Scientist: The target is the flagellar brake protein YcgR from Thauera aminoaromatica: MAELSTPSPASPAPLDGGRGDELEKFTLRGARQILQLLQDLITHRGLITAHTGGGHSFMTAVLKVDEERGRVVLDPSPDPQANRRALAAPRLTCVTQLDGIRIQFPLVGLGEGQDKGRPALFAPLPAEMLRLQRREFYRLQVPLAHELSCLLKAEDLARKPVEVSARVIDIGAGGVAVVVPTGAAEFVIGGTLPACRLALPDGEPIELDLEVRNLNRQTQRNGTEQLRVGLRFAALPRAADTRIQRYIFKTERALNAKARGGL

The starting binder is this nanobody: DVQLVESGGGLVQAGGSLRLSCAASGFTFSSWAMYWGRQAPGKGREWVSGISSGGGSTAYASSVKGRFTISRDNAKNTLYLQMNNLKPEDTALYYCAKQDWYSGEFPYWGQGTQVTVSS

Backbone model:
């Protein structure tokens, strides 16, 4: 049996690039920019979460760039099943951070082979890489002690209204990510959830409309599956935006103070 | 093994209506949200509409909202798109799609059915 791979609760999920030009200005498409960014990942030995689809991912790293053949070389998983899923996937969505900046890129046409006699995975260089440096894409990982929740007003499978208290796992200027039990409610990408309530500590809940931007399954330690729902704030009032930014600022300062003060 | 087969396209005059169907097989249709997309000549793919697995939640692109209605019949494993008040700019290859919830990508989609709207 392979070692238990327990994803960190803070493991990044892929961003949905399907909602247009918000991400376009952070997208690198120049060959030299892509090569340099990949080289930076190699130099810093950045660990990458490679999402293979079906709710599965594995940890990898870029081992080298073969400029002459236009390929990247990836570290294979020690779990043969993860490698088989990766090779069968139509694309790999790779997510990592470099100096706190989120990096995301697709790999298509993944193949297996050997590099200097050692097993390796190969793919053509990505045609684009996302490098999110703007504050509005920063996502604070919500401390568990805060018990941040968002009450979602949705429908169940029988089209009956349900209210689901969803735990907020990250929050940023443009939205939140929450987790709900699989099957607790019906979601569709592009769907709007009106009059949801975001509970911040030390204040009244914020009433807001949310748009579903992405849906991912996550497996918890006890084997239970839950749904990670990426939600965008729709038409956020200035007062609500101010409260959210204040929460993020205060929480970051508190976390940074603990890190510097010898926690 | 996922198969999605679209039908119901054709030539129609502006202001007319068409109903598209998508026959699904190779997966548990009733457990998945389903989507319609389209691709006009020389343009990229455009998301058109989505419907939750039970049919209780729907979403539409602003360009079609109020004119198109997505629906599903889980007993028949069939997805529908009722298109009313068609415009020449609706001319496209229409396809149904199944999202892979885990990746957020749309690796499963049909071959499409052509809709041509004449002025």
């Amino acid at each position: 049996m392979a070692e238990l791979s327990t994803p960190s609760p803070a493991s990044p999920a892929p961003l949905d690039g399907g909602r247009g030009d918000e991400l376009e200005k952070f997208t690198l498409r120049g060959a030299r920019q892509i090569l340099q960014l990949l080289q930076d990942l190699i130099t810093h030995r950045g660990l990458i979460t490679a999402h293979t689809g079906g709710g599965h991912s594995f940890m990898t790293a870029v081992l080298k760039v073969d400029e002459e053949r236009g390929r990247v070389v990836l570290d294979p998983s020690p779990d043969p099943q993860a490698n088989r899923r990766a090779l069968a996937a139509p694309r790999l969505t790779c997510v990592t951070q470099l100096d706190g900046i989120r990096i995301q890129f697709p790999l298509v046409g993944l193949g297996e082979g050997q590099d200097k006699g050692r097993p390796a995975l190969f793919a053509p260089l990505p045609a684009e890489m996302l490098r999110l440096q703007r504050r509005e894409f920063y996502r604070l990982q919500v401390p568990l002690a805060h018990e941040l929740s968002c009450l979602l007003k949705a429908e169940d499978l029988a089209r009956k209204p349900v209210e689901v208290s969803a735990r907020v796992i990250d929050i940023g200027a443009g939205g939140v990510a929450v987790v709900v039990p699989t099957g607790a409610a019906e979601f569709v990408i592009g769907g709007t959830l009106p009059a949801c309530r975001l509970a911040l500590p030390d204040g009244e809940p914020i009433e807001l409309d949310l748009e579903v931007r992405n849906l991912n399954r996550q497996t918890q330690r006890n084997g239970t599956e839950q749904l990670r729902v990426g939600l965008r704030f729709a038409a956020l009032p200035r007062a609500a935006d101010t409260r959210i930014q204040r929460y993020i600022f205060k929480t970051e300062r508190a976390l940074n103070a603990k890190a510097r003060g010898g926690l | 093994d996922v198969q999605l087969v679209e039908s119901g396209g054709g030539l129609v005059q502006a202001g007319g209506s068409l109903r598209l169907s998508c026959a699904a097989s190779g997966f548990t249709f009733s457990s998945w949200a389903m989507y319609w997309g389209r691709q006009a000549p020389g343009k990229g793919r455009e998301w058109v509409s989505g419907i939750s697995s039970g049919g209780g939640s729907t979403a539409y692109a602003s360009s079609v909202k109020g004119r198109f209605t997505i629906s599903r019949d889980n007993a028949k494993n069939t997805l529908y798109l009722q298109m009313n008040n068609l415009k020449p700019e609706d001319t496209a290859l229409y396809y149904c799609a199944k999202q892979d919830w885990y990746s957020g990508e749309f690796p499963y989609w049909g071959q499409g059915t052509q809709v041509t709207v004449s002025s």

What is the site like?

Colleague: The target's strands supply H51, V95, R102 and the stretch from R213 to R217. Its loops add acidic E155 and E186, basic R159, and nonpolar V188 and I189. Numbering is sequential along each chain, with no antibody scheme. All structures and binding effects here are computed, not measured. Each variant is built on the best design so far, the template, and the starting nanobody has no reliable pose on the target.

Scientist: What does W32->Y + S53->H + Y102->E do?

Colleague: It is no better by the score. With a smaller ring in CDR1, histidine in CDR2 and an acid in CDR3, the binder still has no settled position. The template stays.

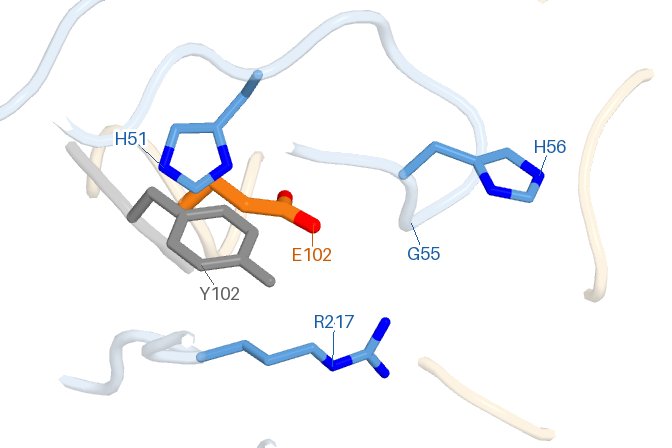
Y102->E near target H51, H56 and R217, with the old binder overlaid on the new pose, the old side chain gray, the new orange and target residues blue. Each close-up shows one of several predicted models, with close polar atoms joined by dashes; the description keeps to bonds found in a majority of the models.

Scientist: And S52->K + G56->Y, in CDR2?

Colleague: The prediction is just as poor. Adding a positive charge and an aromatic ring yields no dependable pose, so neither is kept.

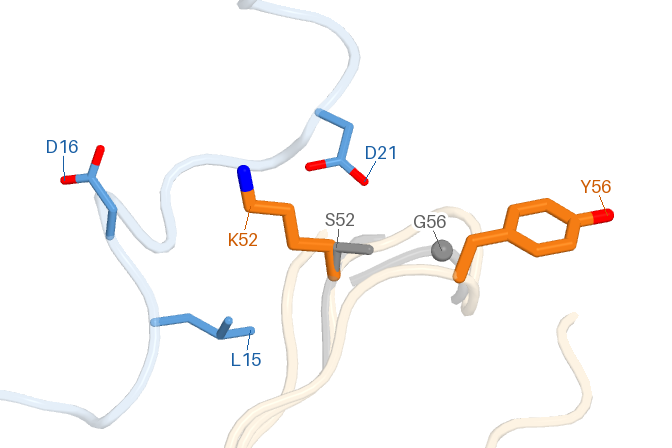
S52->K + G56->Y, overlaid on the new pose near target L15, D16 and D21.

Scientist: How about W32->Y + Q99->E + Y102->E?

Colleague: It ties with the start by the score. The binder, now with a more acidic CDR3, remains unplaced, leaving no contacts to interpret.

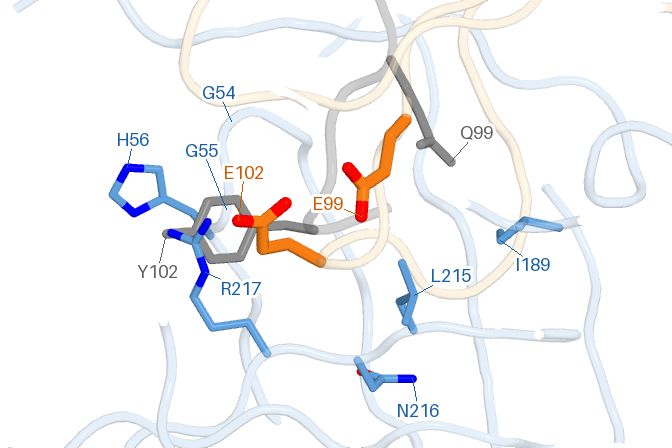
Q99->E + Y102->E with target H56, I189, L215 and R217.

Scientist: What about W32->Y + S57->R?

Colleague: This pair is predicted to stabilize the complex and becomes the template. A pose emerges in which CDR2's R57 rests against target E155 and E186, plausible neighbours for a positive side chain. Binder Y32 has no lasting contact, and this variant alone cannot separate the two changes.

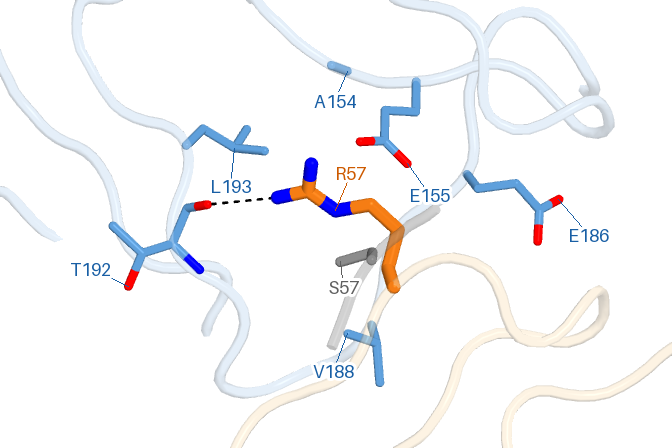
S57->R with target E155, E186 and V188.

Scientist: And R57->S + Q99->S + Y102->E?

Colleague: That is predicted to be harmful, so the template stands. Binder Q99 had a hydrogen bond to the backbone of target L215, Y102 lay against target R217, and R57 met the acidic pair. With all three replaced, the pose becomes uncertain.

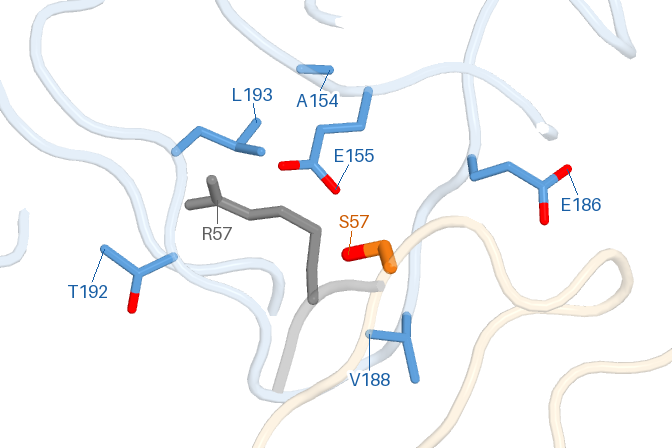
R57->S with target E155, E186 and V188.

Scientist: What does R57->S do alone?

Colleague: It is predicted to bind more tightly and is carried forward. The pose shifts, and S57 only grazes target E186 and V188, which does not explain the gain. This template differs from the start only by W32->Y, so that change helps, apparently indirectly. The preceding loss also now points to Q99->S, Y102->E or both.

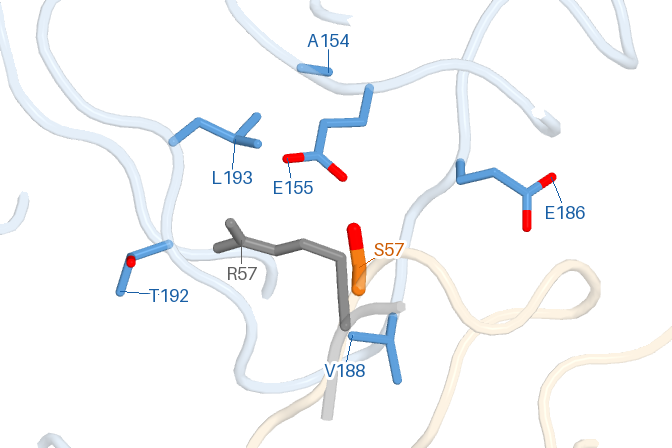
R57->S beside target E155, E186, V188 and T192.

Scientist: How does Y102->E + P107->D fare?

Colleague: It is inferior by the score and is dropped. In the template, Y102 hydrogen-bonds through its backbone to target N216, while P107 has no consistent partner. No clear pose survives, perhaps because of the added charges or the loss of proline's restraint on CDR3.

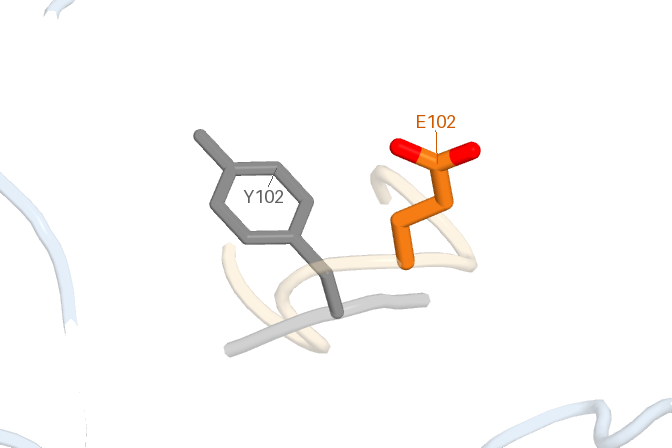
Y102->E, overlaid on the new pose, with no target residue close enough to draw.

Scientist: And D100->T + Y102->E?

Colleague: They are predicted to destabilize the complex greatly. Binder D100 only brushed target H51, and Y102 had its backbone bond to target N216, but the variant cannot be placed reliably. Either change could be responsible, and neither is kept.

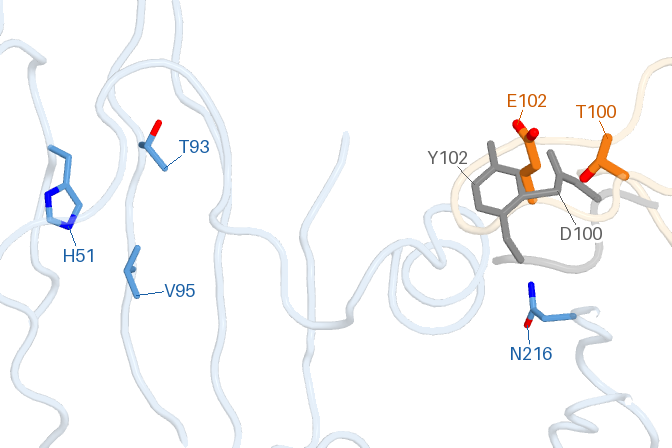
D100->T + Y102->E with target H51, T93, V95 and N216.

Scientist: What about G104->S?

Colleague: It is predicted to be very harmful and is discarded. Binder G104 made only faint contact with target R102, yet serine leaves no trustworthy pose. Glycine permits tight turns and close backbone approaches, so CDR3 probably needs that freedom here.

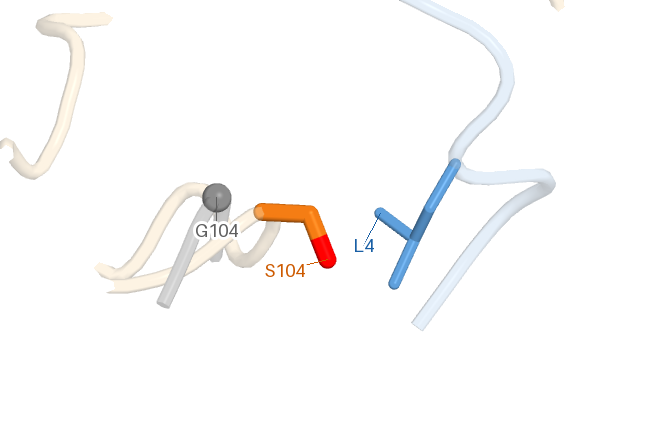
G104->S, overlaid on the new pose near target L4.

Scientist: And G54->S, in the binder's CDR2?

Colleague: It is slightly superior by the score and becomes the template. The pose shifts, and S54 retains glycine's backbone hydrogen bond to target E186, adding another to target R159 and a side-chain bond to E186. A hydroxyl suits a carboxylate, which may account for the small gain.

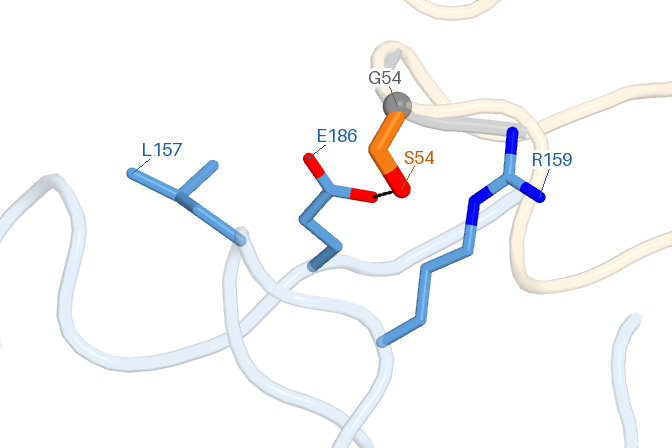
G54->S, overlaid on the new pose near target L157, R159 and E186.

Scientist: What comes of S54->G + D100->Y + Y102->E?

Colleague: The variant is predicted to bind more weakly, so the template holds. Binder position 54 keeps only its backbone bond to target E186. In a shifted pose, Y100 skims target L215, where aspartate had no partner, and E102 skims target G54, G55 and N216, where tyrosine skimmed N216 and R217. Such light contacts seem to offer little compensation.

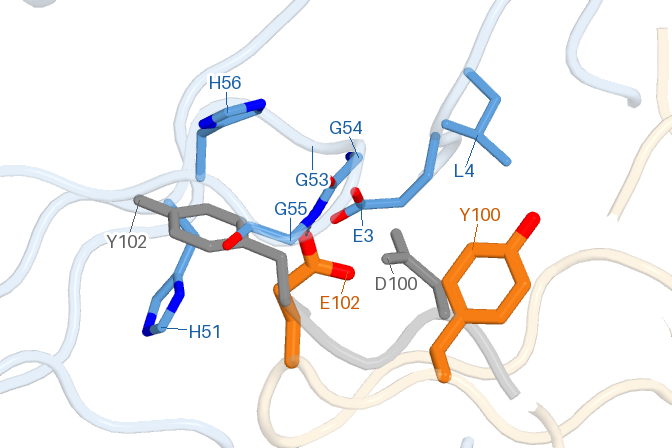
D100->Y + Y102->E, overlaid on the new pose near target H51, G54 and G55.

Scientist: How about W101->Y + E105->T?

Colleague: This is predicted to be helpful, and both changes are kept. Like tryptophan, Y101 lies against target L215, R217 and L227 and pairs its backbone with R217, so the smaller ring appears sufficient. T105 loses glutamate's marginal contact with target H51. The pose shifts, but these contacts reveal neither the reason for the gain nor which change provides it.

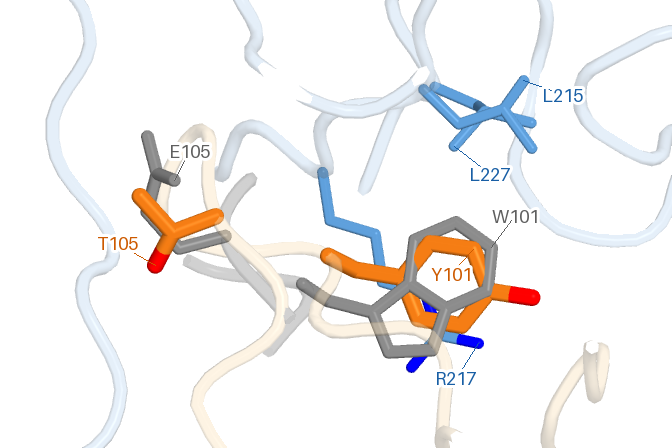
W101->Y + E105->T, overlaid on the new pose near target L215, R217 and L227.

Scientist: And S54->G + A59->H + Y102->E?

Colleague: It is about level by the score, so the template is unchanged. H59 meets target V188 and G191, where alanine met G190. E102 leaves target R217 for the target's G53 to G55 stretch, hydrogen-bonding to its backbone, and also bonds to target N216. Binder positions 52 and 54 lose their hold on target E186, while the shifted pose gives binder R45, S53 and G56 backbone bonds to target D21, E186 and R159, respectively. Gains and losses may cancel.

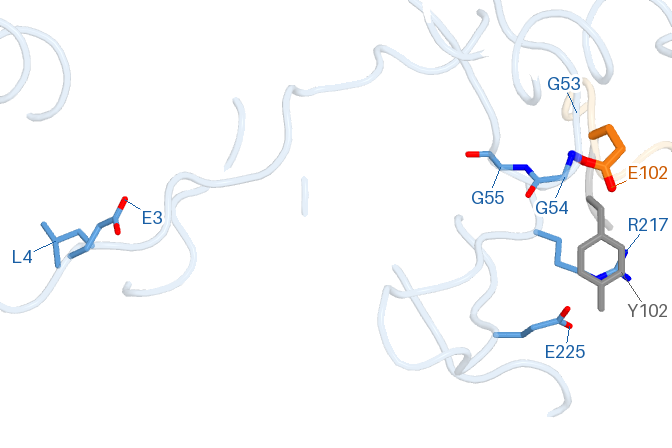
Y102->E with target G53, G54, G55 and R217.

Scientist: What does Y32->D + S54->G + Y102->E give?

Colleague: It is predicted to bind slightly more weakly and is set aside. D32 forms a salt bridge with target R217, where tyrosine had no steady contact, and the shifted pose adds hydrogen bonds from binder Q99 and Y101 to target L215 and N216. However, serine's extra bonds disappear, and E102 only grazes target N216 and R217, where tyrosine sat against R217. A new salt bridge does not guarantee a net gain.

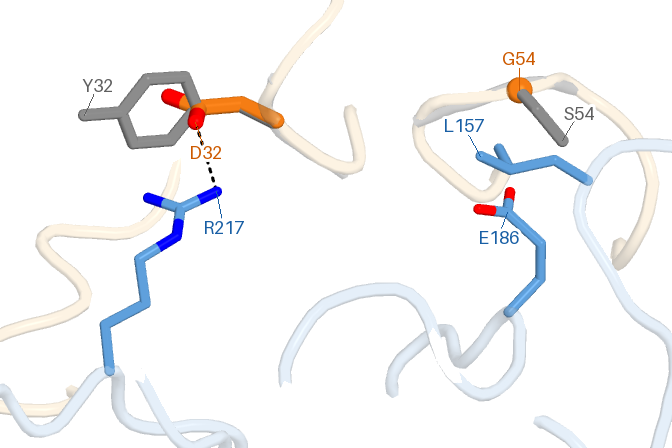
Y32->D + S54->G, overlaid on the new pose near target L157, E186 and R217.

Scientist: And S54->G + Y102->L + S103->W?

Colleague: Together they are predicted to stabilize the complex, making a new template. Binder L102 trades target R217 for H51 and V95, with backbone hydrogen bonds to target R102 and N216. Where S103 hardly reached target N216, W103 lies against target L23, R102, Q104, L130 and L132 and bonds to R102 through its backbone. Covering this partly nonpolar surface plausibly helps, though no change is isolated. Serine's extra bonds at 54 go, but in the shifted pose binder G55 bonds to target R159 and E186, and binder S31 to target R217.

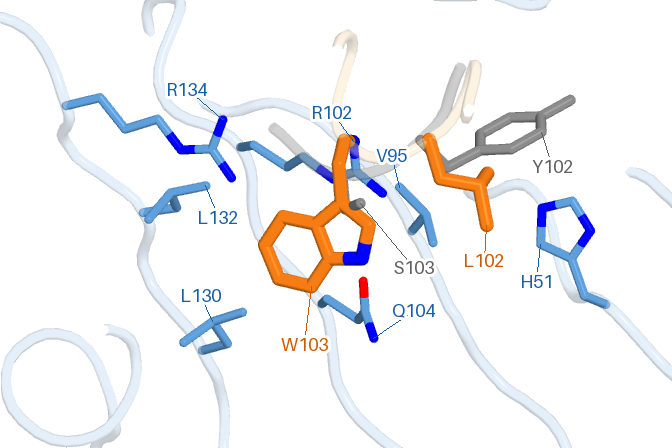
Y102->L + S103->W, overlaid on the new pose near target H51, V95, R102, L130 and L132.

Scientist: What about D100->T + L102->E?

Colleague: It is far inferior by the score and is not kept. The binder adopts a different pose in which neither new residue holds a contact. Leucine's packing on target H51 and V95 is gone, as are its backbone bonds and D100's light touch on target L215. A carboxylate may be costly to bury where leucine sat.

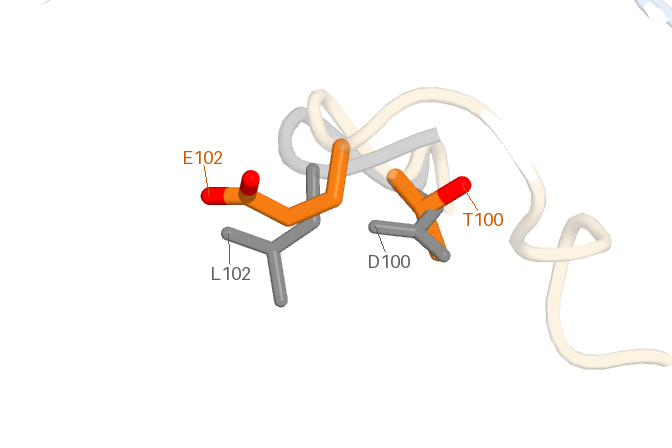
D100->T + L102->E, overlaid on the new pose, with no target residue within drawing range.

Scientist: And D100->E + L102->P?

Colleague: That variant is predicted to bind much more weakly, and the template stays. No credible pose remains. Proline restricts the backbone and lacks an amide hydrogen, so it could disrupt the segment that bonded to target R102 and N216, although the longer acid at 100 may contribute.

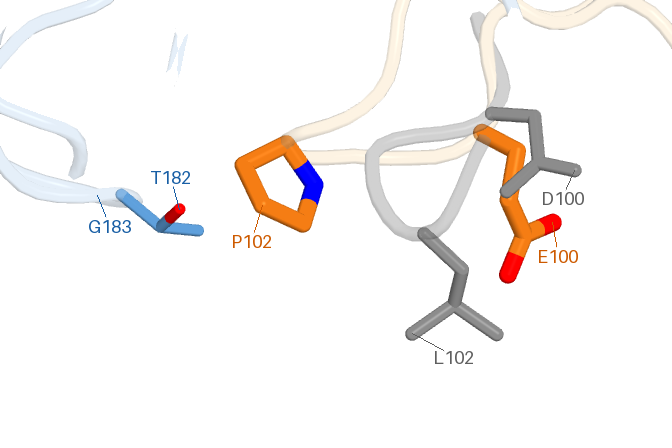
D100->E + L102->P, overlaid on the new pose near target T182 and G183.

Scientist: How does Q99->T + L102->E do?

Colleague: It is predicted to destabilize the complex severely and is dropped. The binder sits differently, with E102 forming a salt bridge to target R134 and touching N214 in place of leucine's contacts. T99 loses glutamine's packing against target L215. The new charge pair apparently cannot replace the old arrangement.

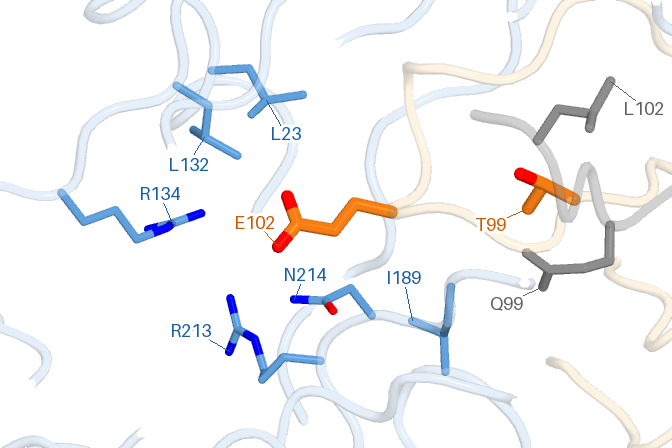
Q99->T + L102->E, overlaid on the new pose near target R134, R213 and N214.

Scientist: And L102->H?

Colleague: Histidine is predicted to be helpful and is adopted. It keeps the backbone bond to target N216, but loses the one to target R102 and the packing on H51 and V95. As the pose shifts, binder W103 also leaves target Q104 and L130. These losses do not explain the gain, but they suggest that leucine's nonpolar packing is dispensable.

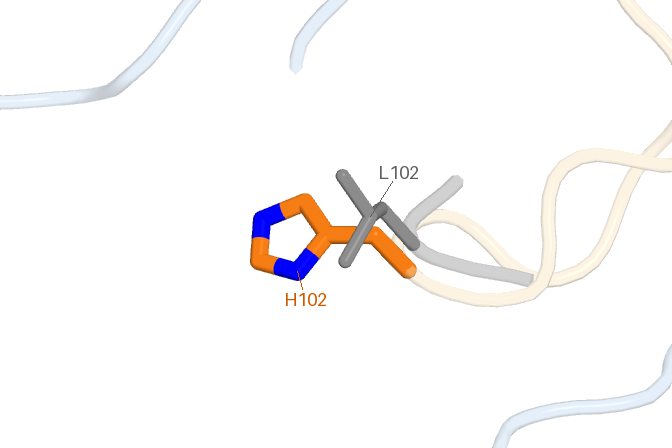
L102->H, overlaid on the new pose, with no target residue near enough to show.

Scientist: Which design is best overall?

Colleague: The one carrying W32->Y + W101->Y + Y102->H + S103->W + E105->T: DVQLVESGGGLVQAGGSLRLSCAASGFTFSSYAMYWGRQAPGKGREWVSGISSGGGSTAYASSVKGRFTISRDNAKNTLYLQMNNLKPEDTALYYCAKQDYHWGTFPYWGQGTQVTVSS

It is predicted to bind far more tightly than the start, with a confidently modelled interface.

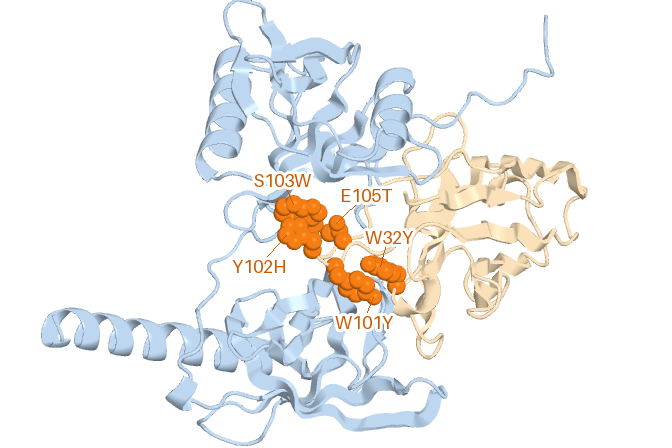
The whole final complex, with the target pale blue, the binder pale orange and side chains that differ from the start as orange spheres.

Scientist: So what does this target want from a binder?

Colleague: The predictions favor a CDR3 whose backbone bonds along the target's L215 to R217 strand: Y101 to R217, H102 to N216 and G104 to L215. They favor glutamine at 99 against target L215, an aromatic ring at 101, histidine over leucine at 102, and glycine at 104. In the best design, binder W103 rests on target T49 and Q97, T105 hydrogen-bonds to target R102, and F106, P107 and Y108 cover target L15, I189 and H51.

In CDR2, they favor small residues around target E186, with the S52 hydroxyl and the backbones of glycines 54 to 56 supplying hydrogen bonds, and serine over arginine at 57. In CDR1, tyrosine is preferred to tryptophan at 32 despite making no steady contact, while Y35 lies on target V188 and I189. The framework contributes too, including a salt bridge from binder D1 to target R85.

The predictions argue against serine at 104 and, less directly, against proline or glutamate at 102 and replacing D100. Those last changes appear only in combinations, but none of the combinations improves on its template, even when a new salt bridge forms.